# Side-chain swaps in a minibinder against a predicted transcriptional regulator

The target is a predicted transcriptional regulator.

Target sequence: MPDNKSLKPTESELEILQVLWDKGNATVREVHENLLTFKDVGYTTTLKLMQIMNEKGLVKRNDSFRTHIYKAAVNKEVTQKYMLNKFVSNLFGGSSSQLVMQALGDGKVTPEELDEIQSMLDQLKKKD

Starting binder: SEKKRRAIRLLRFIAKLLSRILGDEESANEARSIADRLENGEITVDQAEDEFYRLIMRVAENQ

In silico complex, binder last:
């Protein structure tokens, strides 16, 4: 169970959240039009997923009008930090740059690569 | 800008990790593409950030 208490979106759910974080709120049609700029997806698929996300608590639907308006119900920065921590944890078991250096092969890591590893780890620590 | 340069370096470093640690050349190529398009001015830093998080989410789901 994660500390942020946010639900864990799938890749497809994250795509929708990214539209809503950018727009503030949007209809299903507006979300779908945005998704079409980078993926091939049907309107009905987007509609069904947004309904599921509302039930899961990832978005909130305003039911006051015939055309439903959605907004993200999870914080962008909290969600992004969770995803980054999960990615790093999968790569390194949440461990330090020592494992990264061992895994890079040849045993030769440039000073620039070491600085990049350290910077990435420092960014993760600051977000804690 | 400095934020742009840091994002490019981070993306290229992540590509190396995806290739060398996970052996995921498809995802590594995608990370490099994001960095190249950001460097060439084809996308903004915010767009590159969005693409990056989609990429790592997909990688995490496949692990």
């Amino acid at each position: 169970m994660p500390d942020n208490k946010s639900l864990k979106p799938t890749e497809s759910e994250l795509e929708i959240l990214q539209v809503l974080w950018d727009k503030g709120n949007a209809t299903v049609r507006e979300v779908h039009e945005n998704l079409l700029t980078f993926k091939d997806v049907g309107y009905t698929t987007t509609l069904k997923l947004m309904q599921i996300m509302n039930e899961k608590g990832l978005v909130k639907r305003n039911d006051s009008f015939r055309t439903h308006i959605y907004k993200a119900a999870v914080n962008k920065e909290v969600t992004q930090k969770y995803m980054l921590n999960k990615f790093v944890s999968n790569l390194f078991g949440g461990s330090s740059s020592q494992l990264v250096m061992q895994a890079l092969g040849d045993g030769k890591v440039t000073p620039e690569e070491l600085d990049e590893i350290q910077s990435m780890l420092d960014q993760l620590k600051k977000k804690d | 800008s400095e934020k742009k340069r840091r994002a490019i370096r981070l993306l290229r470093f992540i590509a190396k990790l995806l290739s060398r640690i996970l052996g995921d050349e498809e995802s590594a190529n995608e990370a490099r593409s994001i960095a190249d398009r950001l460097e060439n001015g084809e996308i903004t830093v915010d767009q590159a950030e969005d693409e990056f998080y989609r990429l790592i989410m997909r990688v995490a789901e496949n692990q």

All structures here are modeled, and every effect on binding is an estimate that no experiment has tested.

## R9K + Y53N

In the starting binder, our first working design, R9 on helix 1 grazes target E116, while Y53 on helix 3 rests against target Q80 and M83. In the R9K + Y53N variant, predicted recognition of the target is far poorer. No reliable bound structure emerges. Losing the aromatic ring seems the likelier cause, since lysine keeps the charge at position 9, but the swaps are not tested separately.

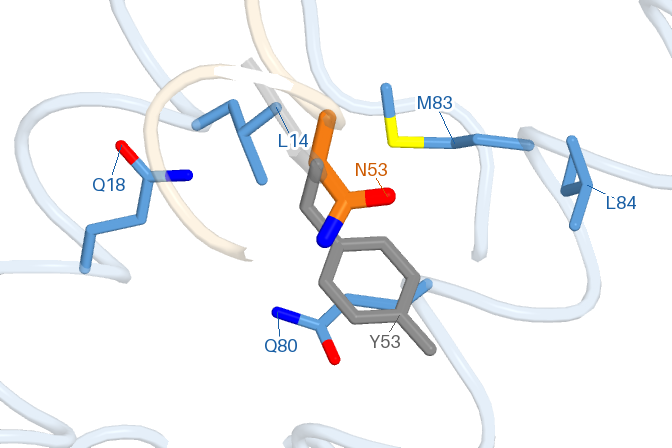
Binder swap Y53N near target Q80 and M83, with the old side chain gray, the new one orange and target residues blue. Throughout, dashed lines are the polar contacts of just the one model drawn; some don't hold up in repeat predictions, and the text doesn't count them.

## R54H + A60Q

On binder helix 3, R54 lies against target E15, Q18 and F38 and hydrogen-bonds to Q18, while A60 touches target K86. These swaps leave the predicted hold looser than the working design's. H54 hydrogen-bonds to target E11 and E15, and Q60 meets target F87. A mostly neutral histidine may suit this acidic patch less well than arginine.

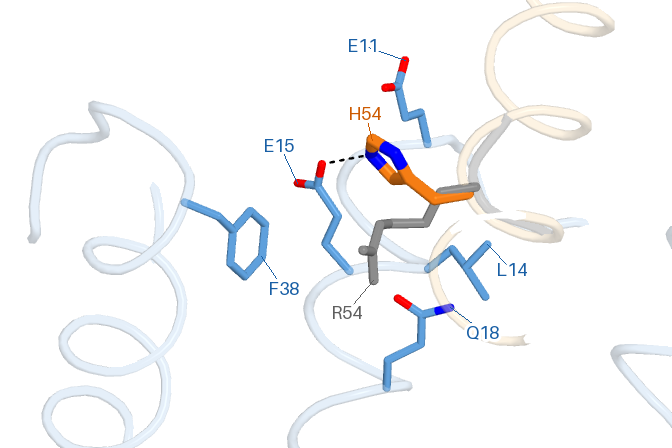
Binder swap R54H among target E11, E15, Q18 and F38.

## Y53T + I56V

Binder Y53 covers target Q80 and M83, and I56, a turn along, meets target M83, L84 and F87. This variant is predicted to engage the target far less strongly than the working design. Its placement is uncertain, but shrinking two neighboring side chains plausibly removes too much nonpolar packing.

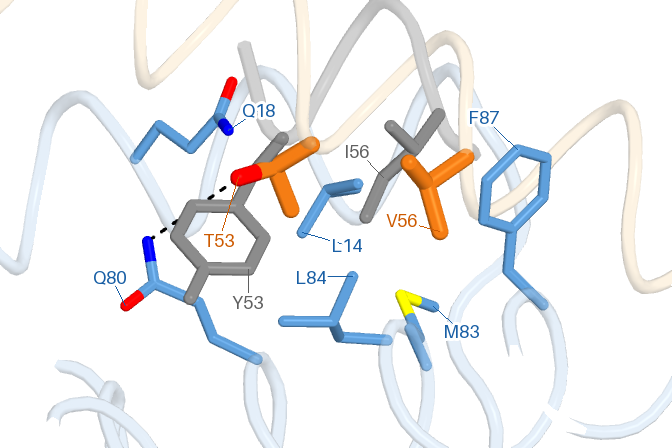
Binder swaps Y53T + I56V beside target Q80, M83, L84 and F87.

## M57K + V59Y

Further along helix 3, binder M57 contacts target E11 and M83, and V59 contacts target F87. With M57K + V59Y, predicted recognition falls sharply. There is no dependable complex to inspect. A partly buried lysine charge or a tyrosine too bulky for the valine's space could be responsible.

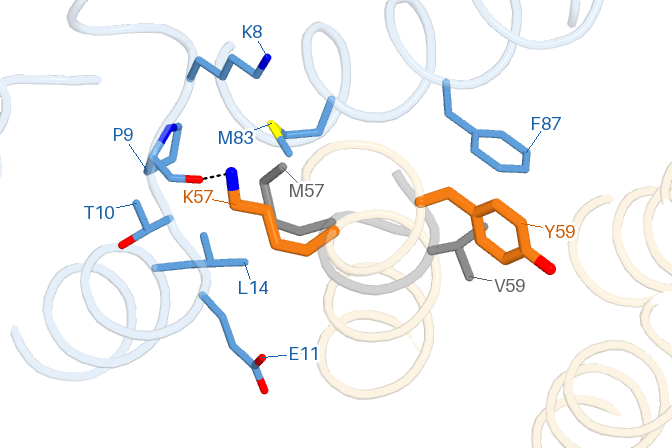
Binder swaps M57K + V59Y near target E11, M83 and F87.

## Y53F + E61N

Binder Y53 leans on target Q80 and M83. Binder E61 touches target T10 and E11, hydrogen-bonding to the E11 backbone despite their like charges. The swaps leave the predicted hold about as it was, and the working design stays.

F53 keeps both contacts, suggesting that the ring matters more than the hydroxyl. N61 only brushes the target, so relief of repulsion may offset the lost hydrogen bond.

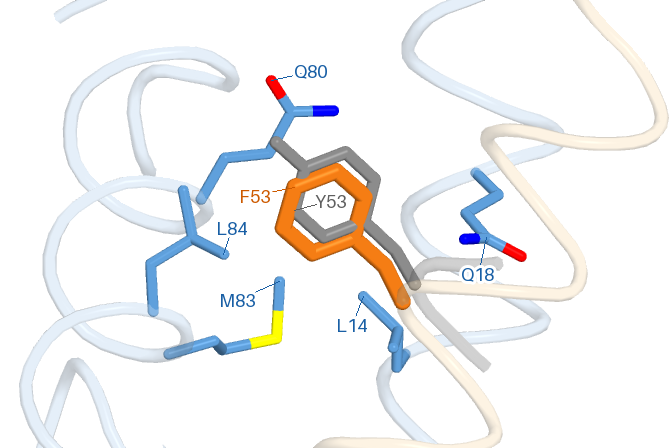
Binder swap Y53F beside target Q80 and M83.

## R9M + I14G

On binder helix 1, R9 skims target E116 and I14 sits against target F87. The variant is expected to engage the target less strongly than the working design. M9 now rests on target E116, but G14 makes no lasting contact. The binder shifts, and its F52 and V59 lose target L84 and F87, respectively. Glycine may cost both hydrophobic packing and helix stability.

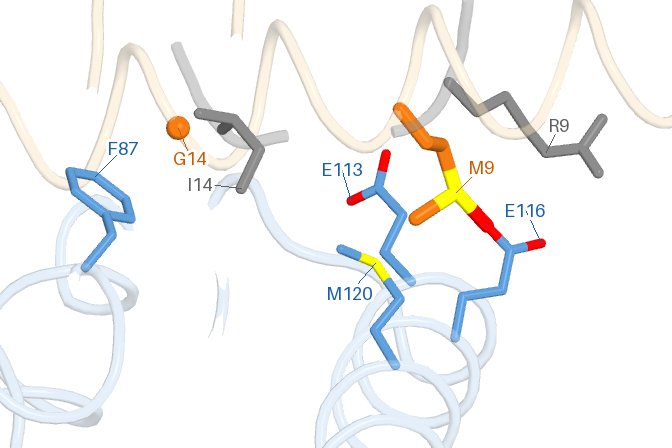
Binder swaps R9M + I14G near target F87, E116 and M120.

## L18I + A60S

Binder L18, on helix 1, touches target F87, and A60, on helix 3, touches target K86. In this variant, predicted recognition is better, and it becomes the working design. Both new residues keep the same partners, while binder F52 loses target L84, so the contacts do not explain the gain.

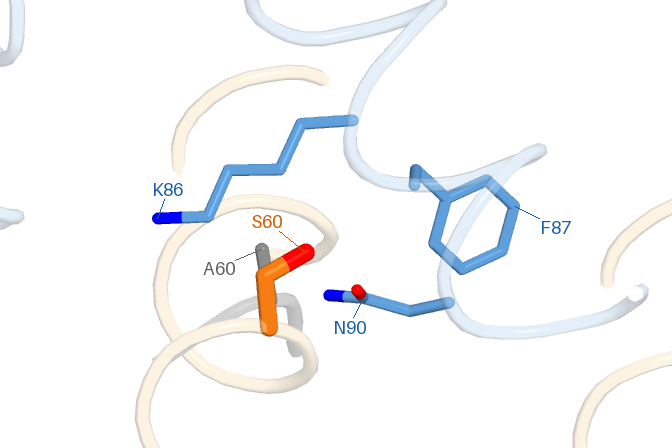
Binder swap A60S beside target K86, F87 and N90.

## K16R + Y53V

Binder K16, on helix 1, forms a salt bridge with target E113, and Y53 lies over target Q80 and M83. The swaps leave the predicted hold far looser than the working design's. R16 and V53 retain those partners, but binder R54 loses target F38, S60 loses target K86, and E61 loses its hydrogen bond to target E11. A short, branched valine may seat helix 3 less well than a broad ring.

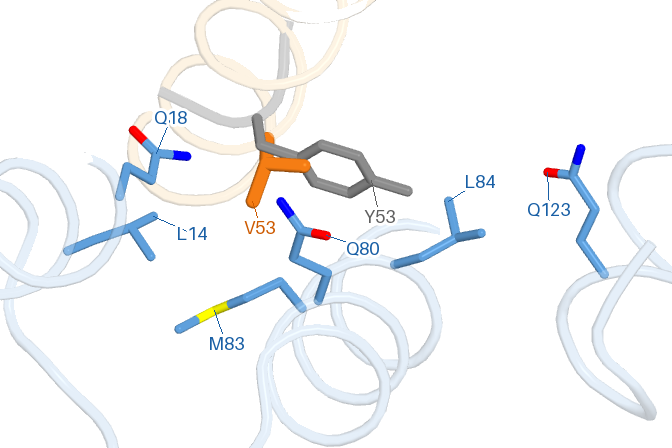
Binder swap Y53V near target Q80, M83 and L84.

## Y53S + I56F

Binder Y53 and I56 together cover target Q80, M83, L84 and F87. This variant is predicted to engage the target far more weakly than the working design. No trustworthy bound arrangement is found. A ring at 56 apparently cannot make up for one removed at 53, and it may add crowding.

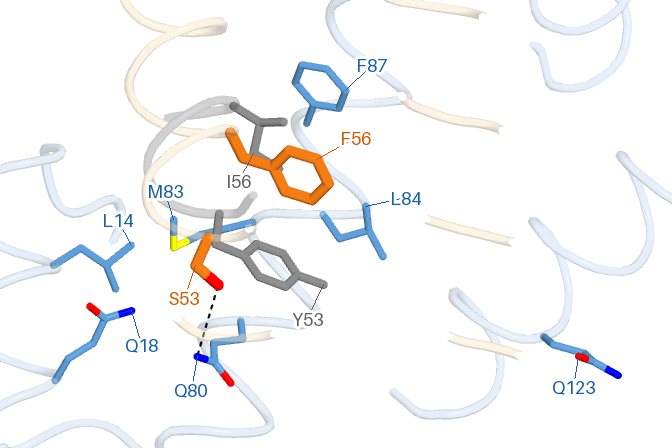
Binder swaps Y53S + I56F near target Q80, M83, L84 and F87.

## I14L + M57H

Binder I14 currently touches target F87 and M120, and M57 touches target E11 and M83. In this variant, predicted recognition is essentially intact, and neither swap is kept. The binder's L14 retains only F87. H57 adds contact with the target's L14 and a hydrogen bond to its P9 backbone, while binder E61 loses its bond to target E11. Gains and losses may roughly cancel.

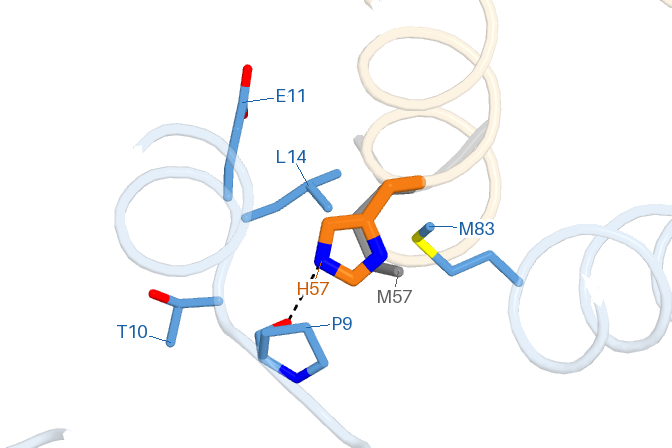
Binder swap M57H among target P9, E11, L14 and M83.

## M57A

This swap trims binder M57, which spans target E11 and M83, to a methyl side chain. It leaves the predicted hold tighter and joins the working design.

A57 touches only target E11, and binder Y53 and I56 give up some packing. However, binder D50 gains a salt bridge to target K76, and F52 regains target L84. Small, helix-favoring alanine may let helix 3 settle more comfortably.

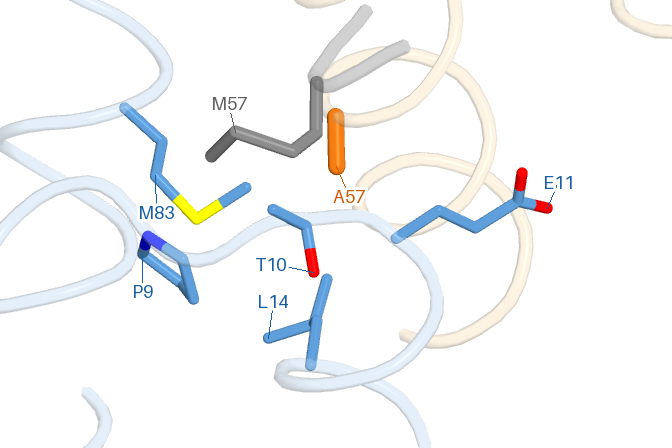
Binder swap M57A near target E11 and M83.

## R6H + Y53Q

Binder R6, on helix 1, just reaches target Q123, and Y53 now rests on target Q80. The variant is predicted to engage the target less strongly than the working design. H6 has no stable partner. Q53 still meets target Q80, but the binder shifts and its L10 leaves target M120. Flexible glutamine may brace the interface less well than a ring.

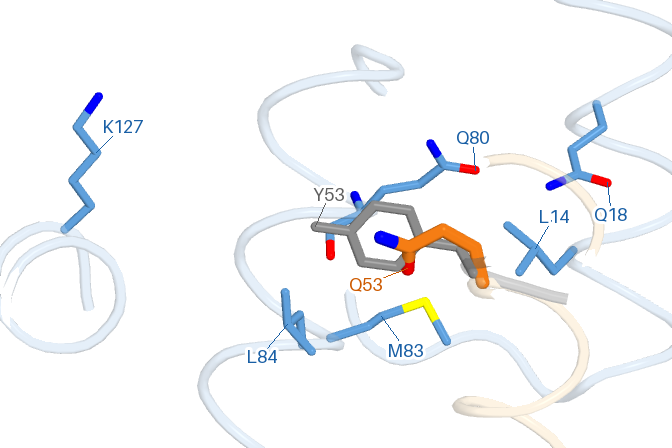
Binder swap Y53Q beside target Q80, M83 and L84.

## R54P + A57S

Binder R54 contacts target E15 and hydrogen-bonds to target Q18, while A57 touches target E11. With these swaps, predicted recognition is poorer. P54 lies against target L14, E15 and Q18, and S57 hydrogen-bonds to the target backbone at P9 and E11. Proline removes the charge and the Q18 bond and tends to distort helices, which probably outweighs the added contacts.

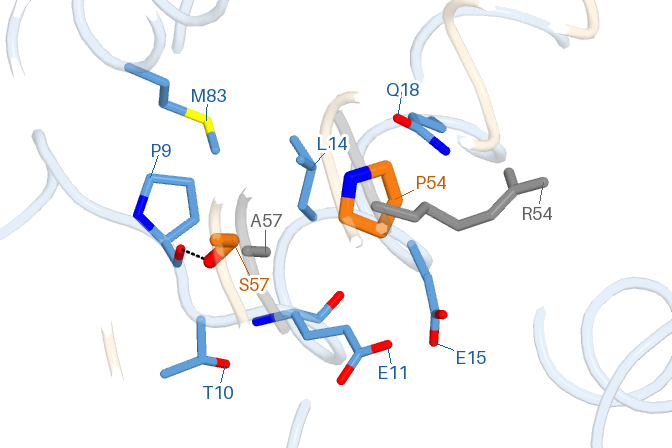
Binder swaps R54P + A57S near target P9, E11, E15 and Q18.

## K16F

Binder K16 pairs with the negative charge of target E113. K16F leaves the predicted hold much as it was and is not carried forward. F16 finds no consistent partner, and binder L10 loses target M120. The salt bridge seems to contribute little, as is common for solvent-exposed ion pairs.

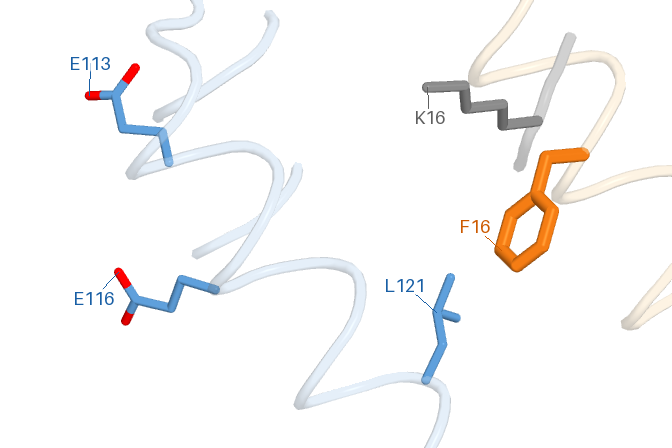
Binder swap K16F near target E113, E116 and L121.

## L11I + I14F

On binder helix 1, L11 has no regular target contact, and I14 touches target F87. This variant is predicted to engage the target more strongly than the working design, and it takes over that role.

F14 reaches target L84, F87, V88 and M120. Binder L17 and R20 also gain target L104, and L22 gains target F87. The ring probably fills a hydrophobic hollow, although I11, still without a target partner, could help indirectly.

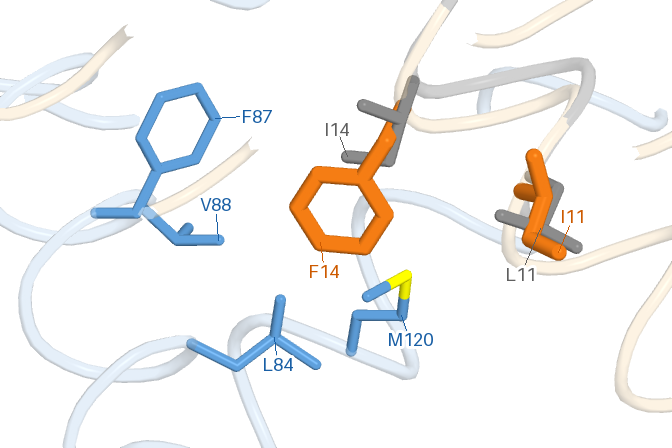
Binder swaps L11I + I14F with target L84, F87, V88 and M120.

## F14M + A57N

Binder F14 nestles among target L84, F87, V88 and M120, and A57 sits by target E11. In this variant, predicted recognition is far poorer than the working design's. M14 loses target M120, and binder Y53 loses target L84. N57 hydrogen-bonds to target K8 and the backbone of P9 and T10. Those bonds may not repay the cost of stripping water from an amide and losing the ring at 14.

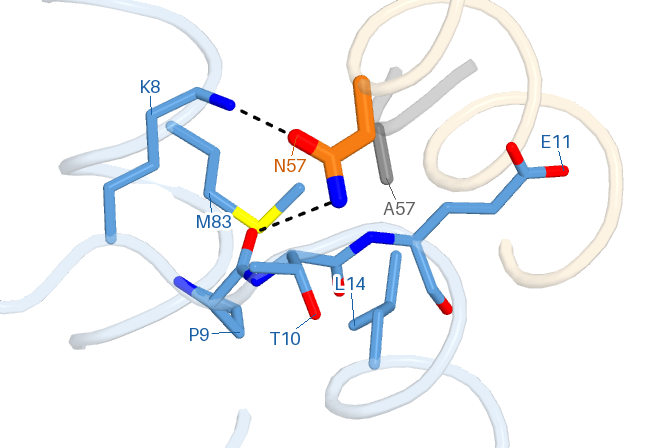
Binder swap A57N beside target K8, P9, T10 and E11.

## R54E + I56M

Binder R54 meets target E15 and Q18, and I56 meets target F87. The swaps leave the predicted hold far looser than the working design's. E54 keeps the hydrogen bond to Q18 but puts a negative charge beside target E15. M56 adds target M83 and L84, while helix 1 loses its contacts with target L104. Charge repulsion is a likely contributor, though its share is not isolated.

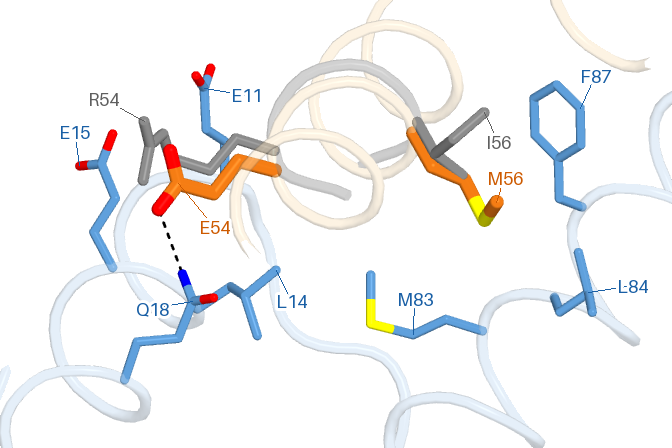
Binder swaps R54E + I56M near target E15, Q18, M83, L84 and F87.

## L11I + I14F + L18I + M57A + A60S

The best design overall carries these swaps. It is predicted to bind far better than the starting binder, and its interface is modeled with confidence.

Final binder: SEKKRRAIRLIRFFAKLISRILGDEESANEARSIADRLENGEITVDQAEDEFYRLIARVSENQ

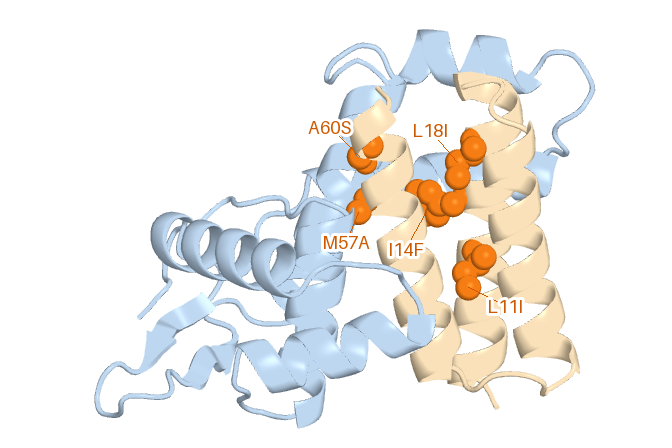
The whole final complex, with the target pale blue, the binder pale orange and side chains that differ from the start as orange spheres.

## What this target wants from a binder

On helix 1, the predictions favor a hydrophobic face, with phenylalanine at 14 reaching target L84, F87, V88 and M120. Binder F13, L17, I18, I21 and L22 extend that face over target F87, L91, F92, L104 and I117. The salt bridge from binder K16 appears dispensable.

On helix 3, they favor an aromatic ring at 53 against target Q80, arginine at 54 beside target E15 and Q18, and a small alanine at 57 by target E11. Binder I56 and V59 add nonpolar packing around target F87, while D50 and R58 form salt bridges with target K76 and E11, respectively.

The predictions disfavor variants with a nonaromatic residue at binder position 53, glycine at 14, or histidine, proline or glutamate at 54, though all this evidence comes from paired swaps. Extra hydrogen bonds from position 57 never accompany a predicted gain, so a close fit seems a better guide there than added polar contacts.